Designing a nanobody against a cyanobacterial DUF2949 protein

A phenylalanine sits on a helix of the target, a DUF2949 domain-containing protein from Cyanophyceae, offering a hydrophobic ring right beside acidic side chains. The binder is a 126-residue nanobody. All structures and outcomes here are computed predictions, so experiments could tell a different story.

Target sequence: MPSQRQKQLIEFLQTELAVSSEAIAMGLRKAGQTTNLLPMALWQYGLVSTEQLSQIFDWLEEFGPAAP

Starting nanobody: QVQLQESGGGLVQAGGSLRLSCAASGNISNILRMGWYRQAPGKERELVASIMLGGYTKYADSVKGRFTISRDNAKNTVYLQMNSLKPEDTAVYYCAAIDAEGLLRFFSSGELYRYWGQGTQVTVSS

Backbone model:
């Protein structure tokens, strides 16, 4: 079951990075339907660029402080 | 399991330079992003610079043009070249890394950076 943050990731991909629904579906198949691995699957299979992957990690960094 | 070891901190005069190193060891093949954070006394930890697989970089506005992050893939080491240092740069500098497992855990526990070094003190005197 996708968490709220997983749903937000998919929304970010579609709206901010213009990743198509077809690319997201392909990435999820390659990630074994695990949304947590979706960014790496998308990147490994050429569905997002390295620049887009960097933008995903920039977005992820906005969610919380680092440990210690 | 990844270990990060910082080095290169120290005392330097304002306007001077230092180069920090962060050597990664252990199961490093899955490291996606490495970065430098700093924490001054009484302040929250802040991002200084990060470098992504593929070479994409990000800098805090306060260090742009003065600091350069780079990576030596052969040595699995990330560097922070700090030029034109100011007293405001005084802090403990921490190396941190994200791997694929950290990405998985982010969506369940909120932990994005899984690995942290012990920190190295940088002190810039006026």
């Amino acid at each position: 079951m996708p968490s709220q943050r997983q749903k937000q990731l998919i929304e970010f991909l579609q709206t901010e990075l213009a990743v198509s629904s077809e690319a997201i579906a392909m990435g999820l198949r390659k990630a074994g339907q695990t949304t947590n691995l979706l960014p790496m699957a998308l990147w490994q299979y050429g569905l997002v660029s390295t620049e887009q992957l960097s933008q995903i990690f920039d977005w992820l960094e906005e969610f919380g402080p680092a440990a210690p | 399991q990844v270990q990060l070891q910082e080095s290169g901190g120290g005392l330097v005069q304002a306007g001077g330079s230092l180069r920090l190193s962060c050597a990664a060891s252990g199961n490093i093949s899955n490291i996606l992003r490495m970065g430098w954070y700093r924490q001054a006394p009484g302040k929250e930890r802040e991002l200084v610079a990060s470098i992504m697989l593929g070479g994409y970089t990000k800098y805090a506005d306060s260090v742009k043009g003065r600091f350069t992050i780079s990576r030596d893939n052969a040595k699995n080491t990330v560097y922070l070249q700090m030029n034109s240092l100011k007293p405001e740069d005084t802090a403990v500098y921490y190396c941190a890394a994200i791997d694929a497992e950290g990405l998985l855990r982010f969506f369940s526990s909120g932990e994005l950076y899984r690995y942290w070094g012990q920190g190295t003190q940088v002190t810039v005197s006026s």

Numbering runs sequentially along each chain, without an antibody scheme. That phenylalanine, target Phe57, initially meets binder Leu32, Arg33, Met52 and Ile98, drawn from all three binding loops (CDR1, CDR2 and CDR3). Each round mutates the working design, meaning the best so far, and is compared with it.

1. Q: What does Ser50→Arg + Phe106→Trp do to the starting nanobody? A: Predicted binding is essentially unchanged, and neither mutation is kept. In CDR2, Ser50 only grazes target Glu61, whereas arginine forms a salt bridge with target Asp58. In CDR3, the larger ring at 106 keeps target Arg5, Leu60 and Phe63 and adds Leu9 and Trp59. Losses elsewhere, including the bridge from binder Lys58 to target Glu61, may offset these gains.

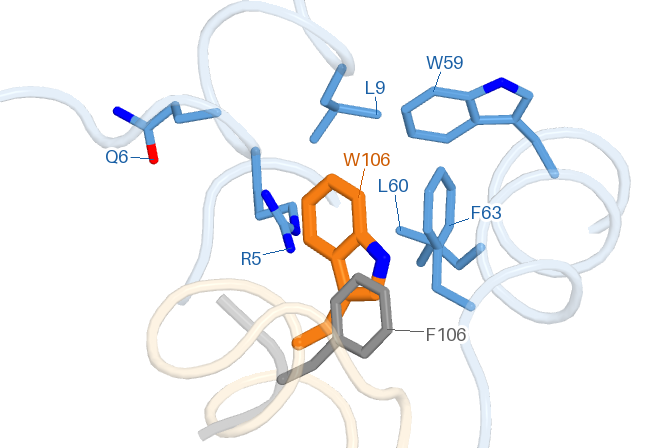
Binder Phe106→Trp, with the old side chain gray, the new one orange and target residues, including Arg5, Trp59, Leu60 and Phe63, blue. Throughout, dashed lines are the polar contacts of just the one model drawn; only those that persist from model to model count as bonds in the text.

2. Q: How does Gly54→Ile + Phe106→Leu fare? A: The variant is predicted to bind more weakly and is dropped. It has no reliable modelled pose, so only the old contacts offer clues. Leucine may cover target Arg5, Leu60 and Phe63 less well than a ring does, or isoleucine may strain CDR2 where glycine lies near target Thr50.

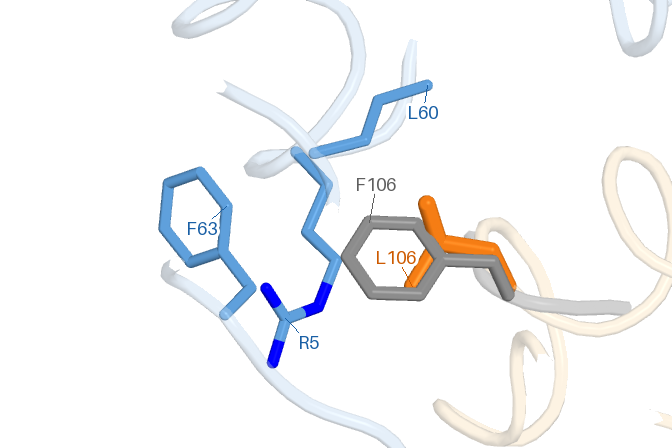
Binder Phe106→Leu with target Arg5, Leu60 and Phe63.

3. Q: What follows from Ser109→Asp + Glu111→Trp? A: Predicted binding is improved, and both mutations enter the working design. Neither original CDR3 residue touches the target consistently, nor does the new Asp109. Trp111, however, lies against Pro65, Ala67 and Pro68 in the target's tail. Aromatic faces suit proline rings, which may contribute, although the two mutations are not tested separately.

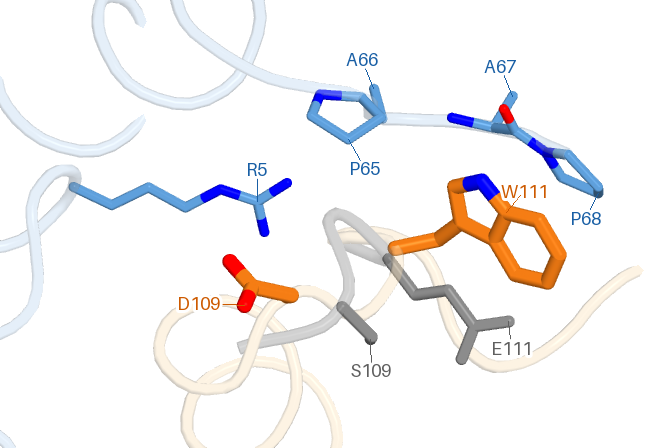
Binder Ser109→Asp + Glu111→Trp with target Arg5 and Pro65 through Pro68.

4. Q: What is the effect of Met52→Arg + Leu53→Ile? A: Predicted binding is sharply reduced, so the pair is discarded. In CDR2, Met52 rests on target Leu53, Ser54 and Phe57, while the binder's own Leu53 just brushes target Thr50. The variant cannot be placed with confidence, but putting a charge into methionine's largely hydrophobic site is a plausible cost.

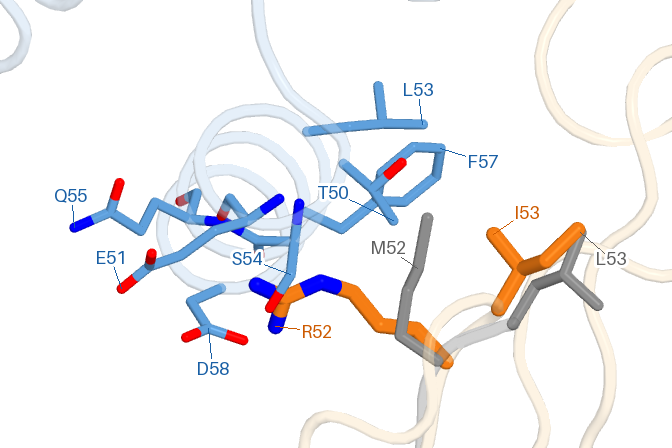
Binder Met52→Arg + Leu53→Ile, overlaid on the earlier pose, with target Thr50, Leu53, Ser54 and Phe57.

5. Q: How does Tyr56→Phe + Leu112→Trp compare with the working design? A: It is predicted to bind more weakly and is set aside. Without its hydroxyl, the CDR2 ring still meets target Thr50, Glu51 and Ser54. In CDR3, Trp112 keeps target Leu60 and Glu61 and adds Phe57, but binder Ser50 and Lys58 lose hydrogen bonds to target Glu61 and the Asp58 backbone, respectively. The added bulk may disturb this polar network.

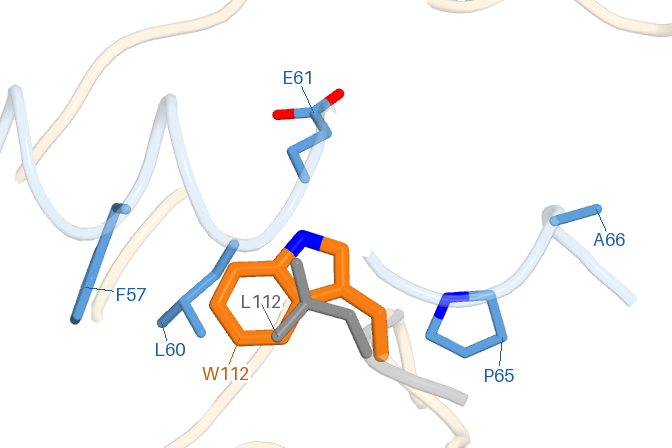
Binder Leu112→Trp with target Phe57, Leu60 and Glu61.

6. Q: What happens with Phe106→Ile + Leu112→Gly? A: This variant is predicted to bind much more weakly and goes no further. Binder Phe106 contacts target Arg5, Leu60 and Phe63, and binder Leu112 covers target Leu60 and Glu61. The new arrangement is uncertain, but shrinking both CDR3 side chains probably strips away hydrophobic packing around Leu60, and glycine may also loosen the loop.

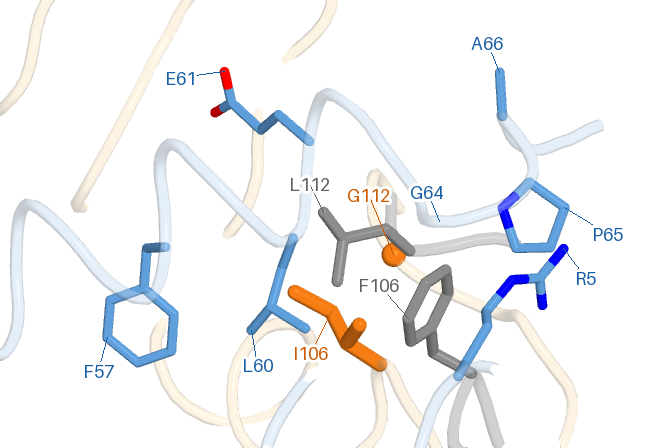
Binder Phe106→Ile + Leu112→Gly with target Arg5, Phe57, Leu60 and Glu61.

7. Q: Where does Leu103→Ala + Phe107→Tyr lead? A: Predicted binding is about the same, and the working design stands. In CDR3, the shorter Ala103 keeps target Met40 but loses Phe57. The ring at 107, now bearing a hydroxyl, moves from target Arg5, Gln6 and Leu9 to Thr35, Asn36 and Leu60. The loop seems to exchange one set of contacts for a comparable one.

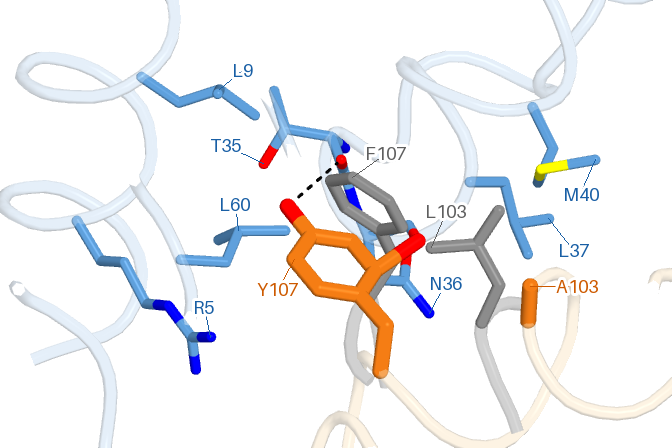
Binder Leu103→Ala + Phe107→Tyr, the old binder overlaid on the new pose, with target Arg5, Thr35, Asn36, Met40 and Leu60.

8. Q: What comes of Phe107→Leu + Leu112→Lys? A: Predicted binding is greatly reduced, and both are rejected. No dependable pose emerges. CDR3 gives up the ring that meets target Arg5, Gln6 and Leu9, along with the leucine covering target Leu60 and Glu61. Lysine could in principle pair with that glutamate, but a nearby opposite charge need not repay lost hydrophobic packing.

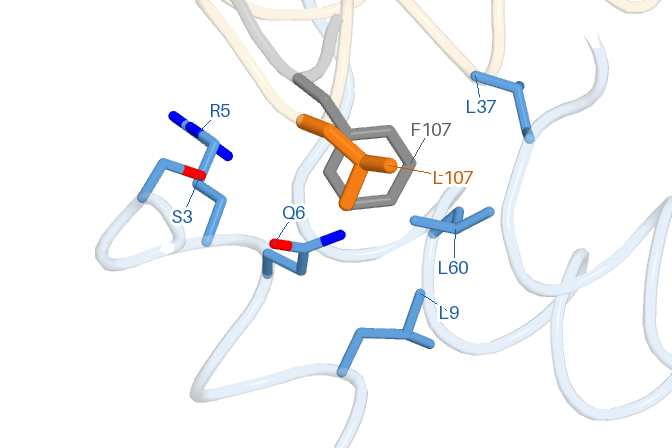
Binder Phe107→Leu with target Arg5, Gln6, Leu9 and Leu60.

9. Q: How does the nanobody respond to Met52→Asn + Phe106→Asn? A: It is predicted to bind far more weakly, so nothing is carried forward. Short polar amides replace the methionine beside target Leu53 and Phe57 and the ring beside target Leu60 and Phe63. Both patches probably prefer nonpolar partners, though the variant's placement is too uncertain to show which matters more.

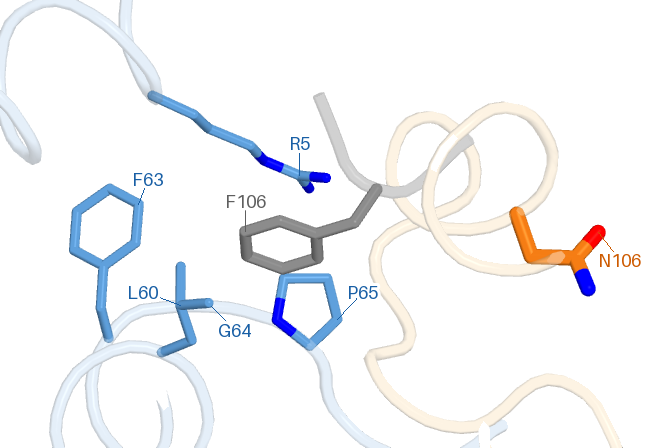
Binder Phe106→Asn, overlaid on the earlier pose, with target Arg5, Leu60 and Phe63.

10. Q: What does Ile98→Val + Phe106→Trp do? A: The variant is predicted to bind more tightly and becomes the working design. In CDR3, the smaller Val98 nearly loses touch with target Phe57. Trp106 preserves the contacts with target Arg5, Leu60 and Phe63, adds Trp59, and hydrogen-bonds to the Leu60 backbone. Tryptophan offers a broader ring and an NH donor, but it brings no net gain in round 1, so its value may depend on the accompanying mutations.

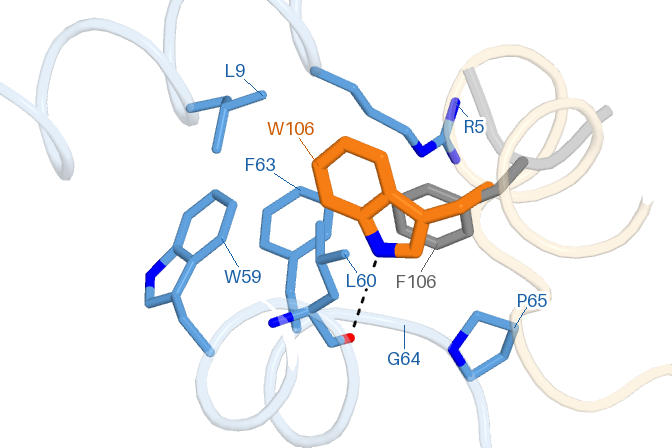
Binder Phe106→Trp with target Arg5, Trp59, Leu60 and Phe63.

11. Q: What is the result of Arg33→Thr + Gly110→Asn? A: Predicted binding falls steeply, and the pair is dropped. Arg33 in CDR1 forms salt bridges with target Asp58 and Glu61, lies against Phe57 and hydrogen-bonds to the Ser54 backbone. Short, neutral threonine is unlikely to replace all that. Binder Gly110 only skims the target but may help CDR3 turn, and without a trustworthy pose either explanation remains open.

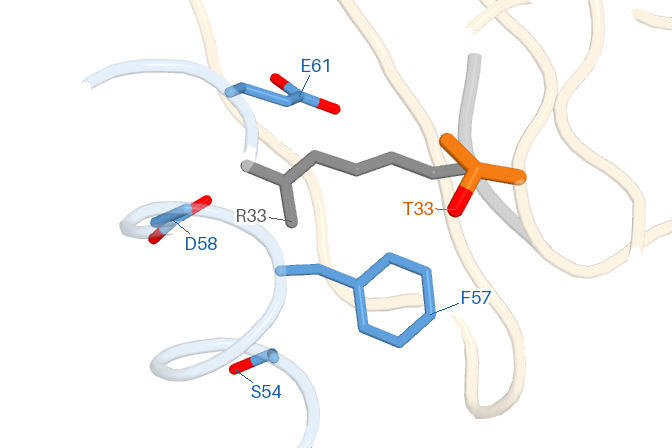
Binder Arg33→Thr with target Ser54, Phe57, Asp58 and Glu61.

12. Q: How does Met52→Phe + Trp111→Arg turn out? A: Predicted binding is roughly unchanged, so the working design stays. Binder Phe52 retains methionine's contacts with target Leu53, Ser54 and Phe57 and adds Thr50. Binder Arg111 hardly reaches target Pro65, whereas tryptophan spans Pro65 through Pro68. A gain in CDR2 may balance a loss at the tail, or both mutations may simply be tolerated.

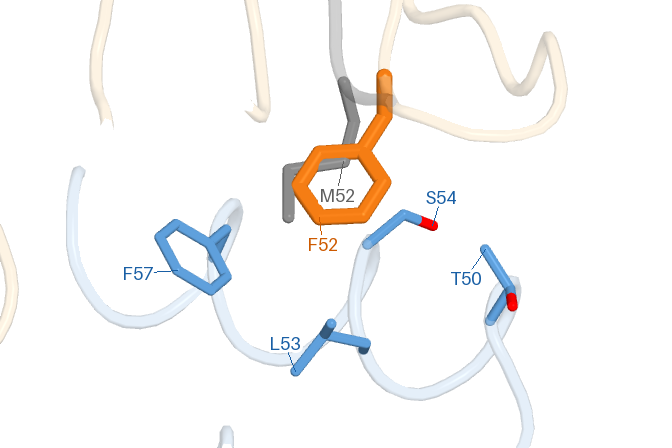
Binder Met52→Phe with target Thr50, Leu53, Ser54 and Phe57.

13. Q: What follows from Arg33→Lys + Gly110→Asp? A: Predicted binding is reduced, and neither is kept. Binder Lys33 still bridges to target Asp58 and Glu61 and touches Phe57, but loses arginine's packing against those acids and its hydrogen bond to the Ser54 backbone. Binder Asp110 gains a backbone hydrogen bond with target Arg5. Charge alone may be insufficient at 33, or CDR3 may need glycine's flexibility at 110.

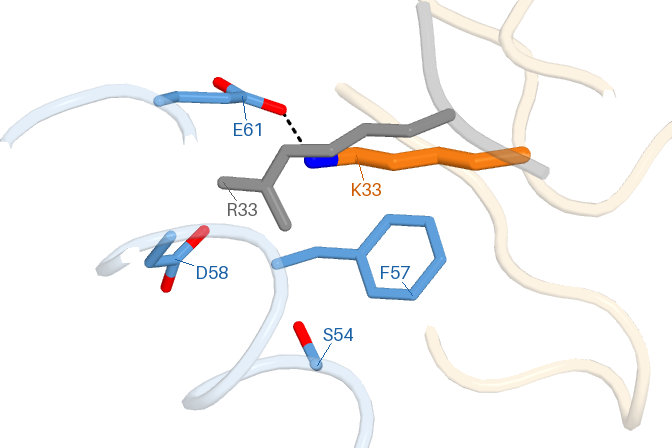
Binder Arg33→Lys with target Ser54, Phe57, Asp58 and Glu61.

14. Q: How does Lys58→Arg + Leu103→Val fare? A: It is predicted to bind more tightly, and both mutations are carried forward. In CDR2, Arg58 keeps the salt bridges to target Glu61 and Glu62 but loses a hydrogen bond to the Asp58 backbone. In CDR3, Val103 holds target Leu37 and Phe57 while releasing Met40. Arginine's broad charged group may suit the clustered acids, but the contacts do not explain the gain.

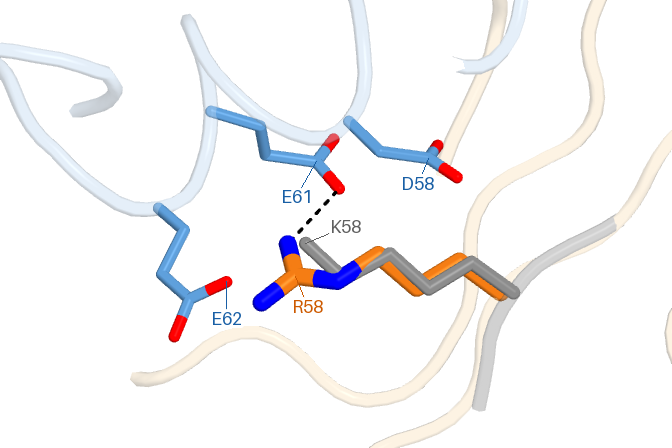
Binder Lys58→Arg with target Asp58, Glu61 and Glu62.

15. Q: What happens with Leu53→Ile + Asp109→Gly? A: Predicted binding is improved, giving a new working design. Binder residue 53 lies against target Trp43 before and after. Binder Asp109 by now has a salt bridge to target Arg5, which glycine gives up, while binder Val98 settles onto target Phe57. Glycine may let CDR3 relax, though the contacts give no clear cause. The acceptance of Ile53 here points toward Arg52 as the problem in round 4.

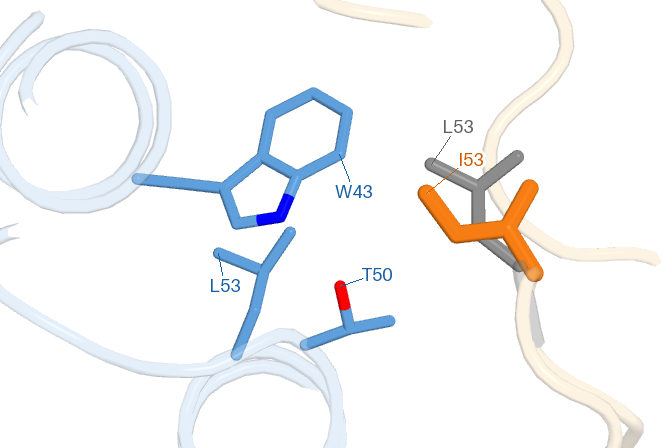
Binder Leu53→Ile with target Trp43, Thr50 and Leu53.

16. Q: What is the effect of Ser108→Leu + Gly109→Asp? A: The variant is predicted to bind more weakly and is discarded. In CDR3, Ser108 grazes target Asn36, and leucine finds no lasting partner. The restored Asp109 only brushes target Arg5 and Pro65, without its earlier salt bridge. A hydrophobic group left unpaired or a less flexible loop could account for the decline.

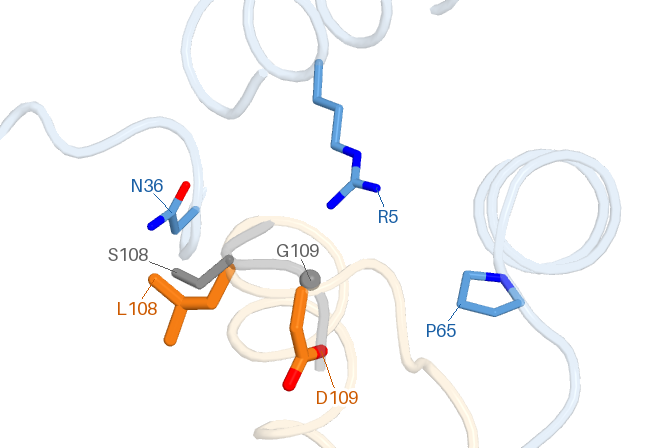
Binder Ser108→Leu + Gly109→Asp with target Arg5, Asn36 and Pro65.

17. Q: Where does Met52→Ile + Trp111→Thr lead? A: Predicted binding is strongly reduced, so the working design stands. Binder Ile52 still touches target Leu53, Ser54 and Phe57, while binder Thr111 keeps only Pro65 of the target's tail. Lost tail coverage is a tempting explanation, yet Arg111 loses it too in round 12 without a net penalty. Perhaps Phe52 compensates there, or branched isoleucine fits less well than its contacts suggest.

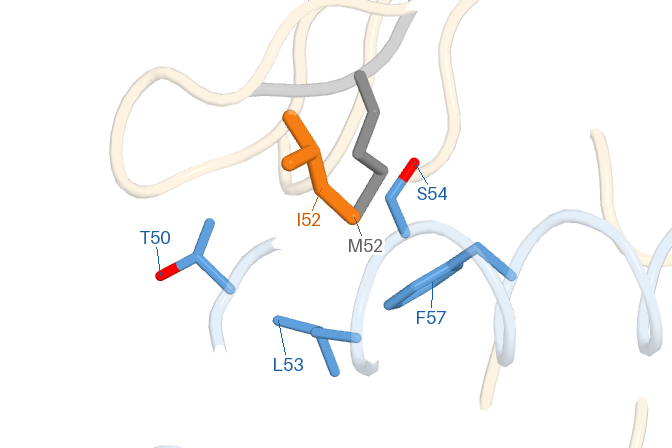
Binder Met52→Ile with target Thr50, Leu53, Ser54 and Phe57.

18. Q: What comes of Gly54→Tyr + Phe107→Leu? A: This pair is predicted to bind more weakly and is not adopted. In CDR2, Tyr54 reaches target Trp43 and Thr50, but binder Ile53 loses its hold on Trp43. In CDR3, Leu107 keeps target Arg5 and Gln6 and loses Leu9 and Asn36. Tyrosine may merely displace its neighbour while leucine covers less surface than the ring.

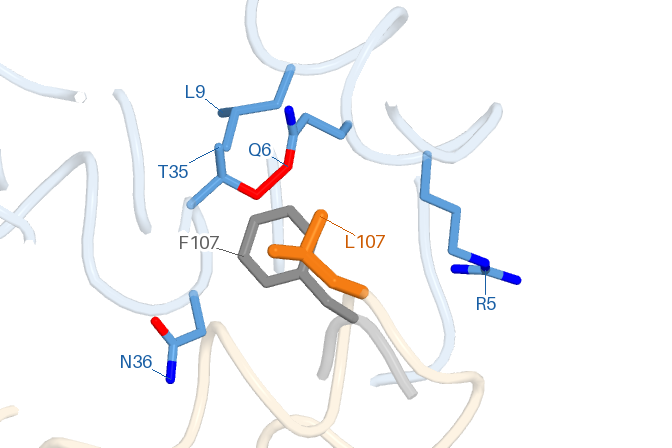
Binder Phe107→Leu with target Arg5, Gln6, Leu9 and Asn36.

The best design overall is the one from round 15, carrying Leu53→Ile + Lys58→Arg + Ile98→Val + Leu103→Val + Phe106→Trp + Ser109→Gly + Glu111→Trp. It is predicted to bind far more tightly than the starting nanobody, and its interface is modelled with confidence.

Final nanobody: QVQLQESGGGLVQAGGSLRLSCAASGNISNILRMGWYRQAPGKERELVASIMIGGYTRYADSVKGRFTISRDNAKNTVYLQMNSLKPEDTAVYYCAAVDAEGVLRWFSGGWLYRYWGQGTQVTVSS

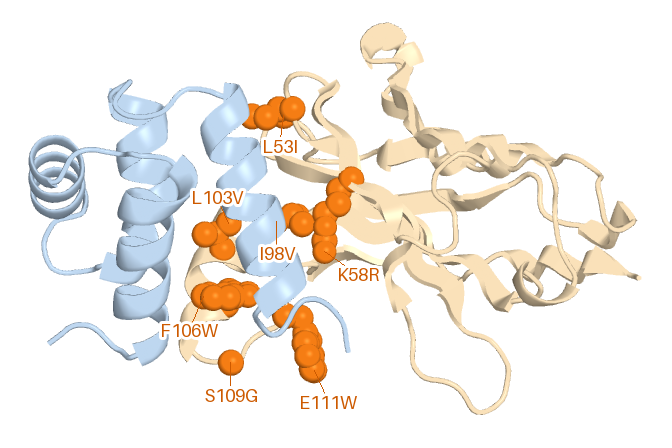
The whole final complex, with the target pale blue, the binder pale orange and side chains that differ from the start as orange spheres.

Because mutations come in pairs, the preferences of single positions remain inferences. Around target Phe57, the predictions favor nonpolar packing from binder Leu32, Met52, Val98 and Val103, with phenylalanine a possible alternative at 52 and binder Ile53 against target Trp43. For target Asp58, Glu61 and Glu62, they favor arginines at binder 33 and 58, supported by hydrogen bonds from binder Ser50 and Tyr113. In CDR3, they favor tryptophan at 106 against target Trp59 and Leu60, an aromatic ring at 107, and leucine at 112. Tryptophan at binder 111 suits the target's proline-rich tail, and glycine appears to suit binder 54, 109 and 110.

Designs fare worse in the predictions when they include polar or β-branched residues at binder 52, nonaromatic residues at 106 or 107, bulk at 54, or replacements for Arg33, Gly110 or Leu112. The favored binder covers the hydrophobic patches with well-fitted side chains while preserving its salt bridges to the acidic helix.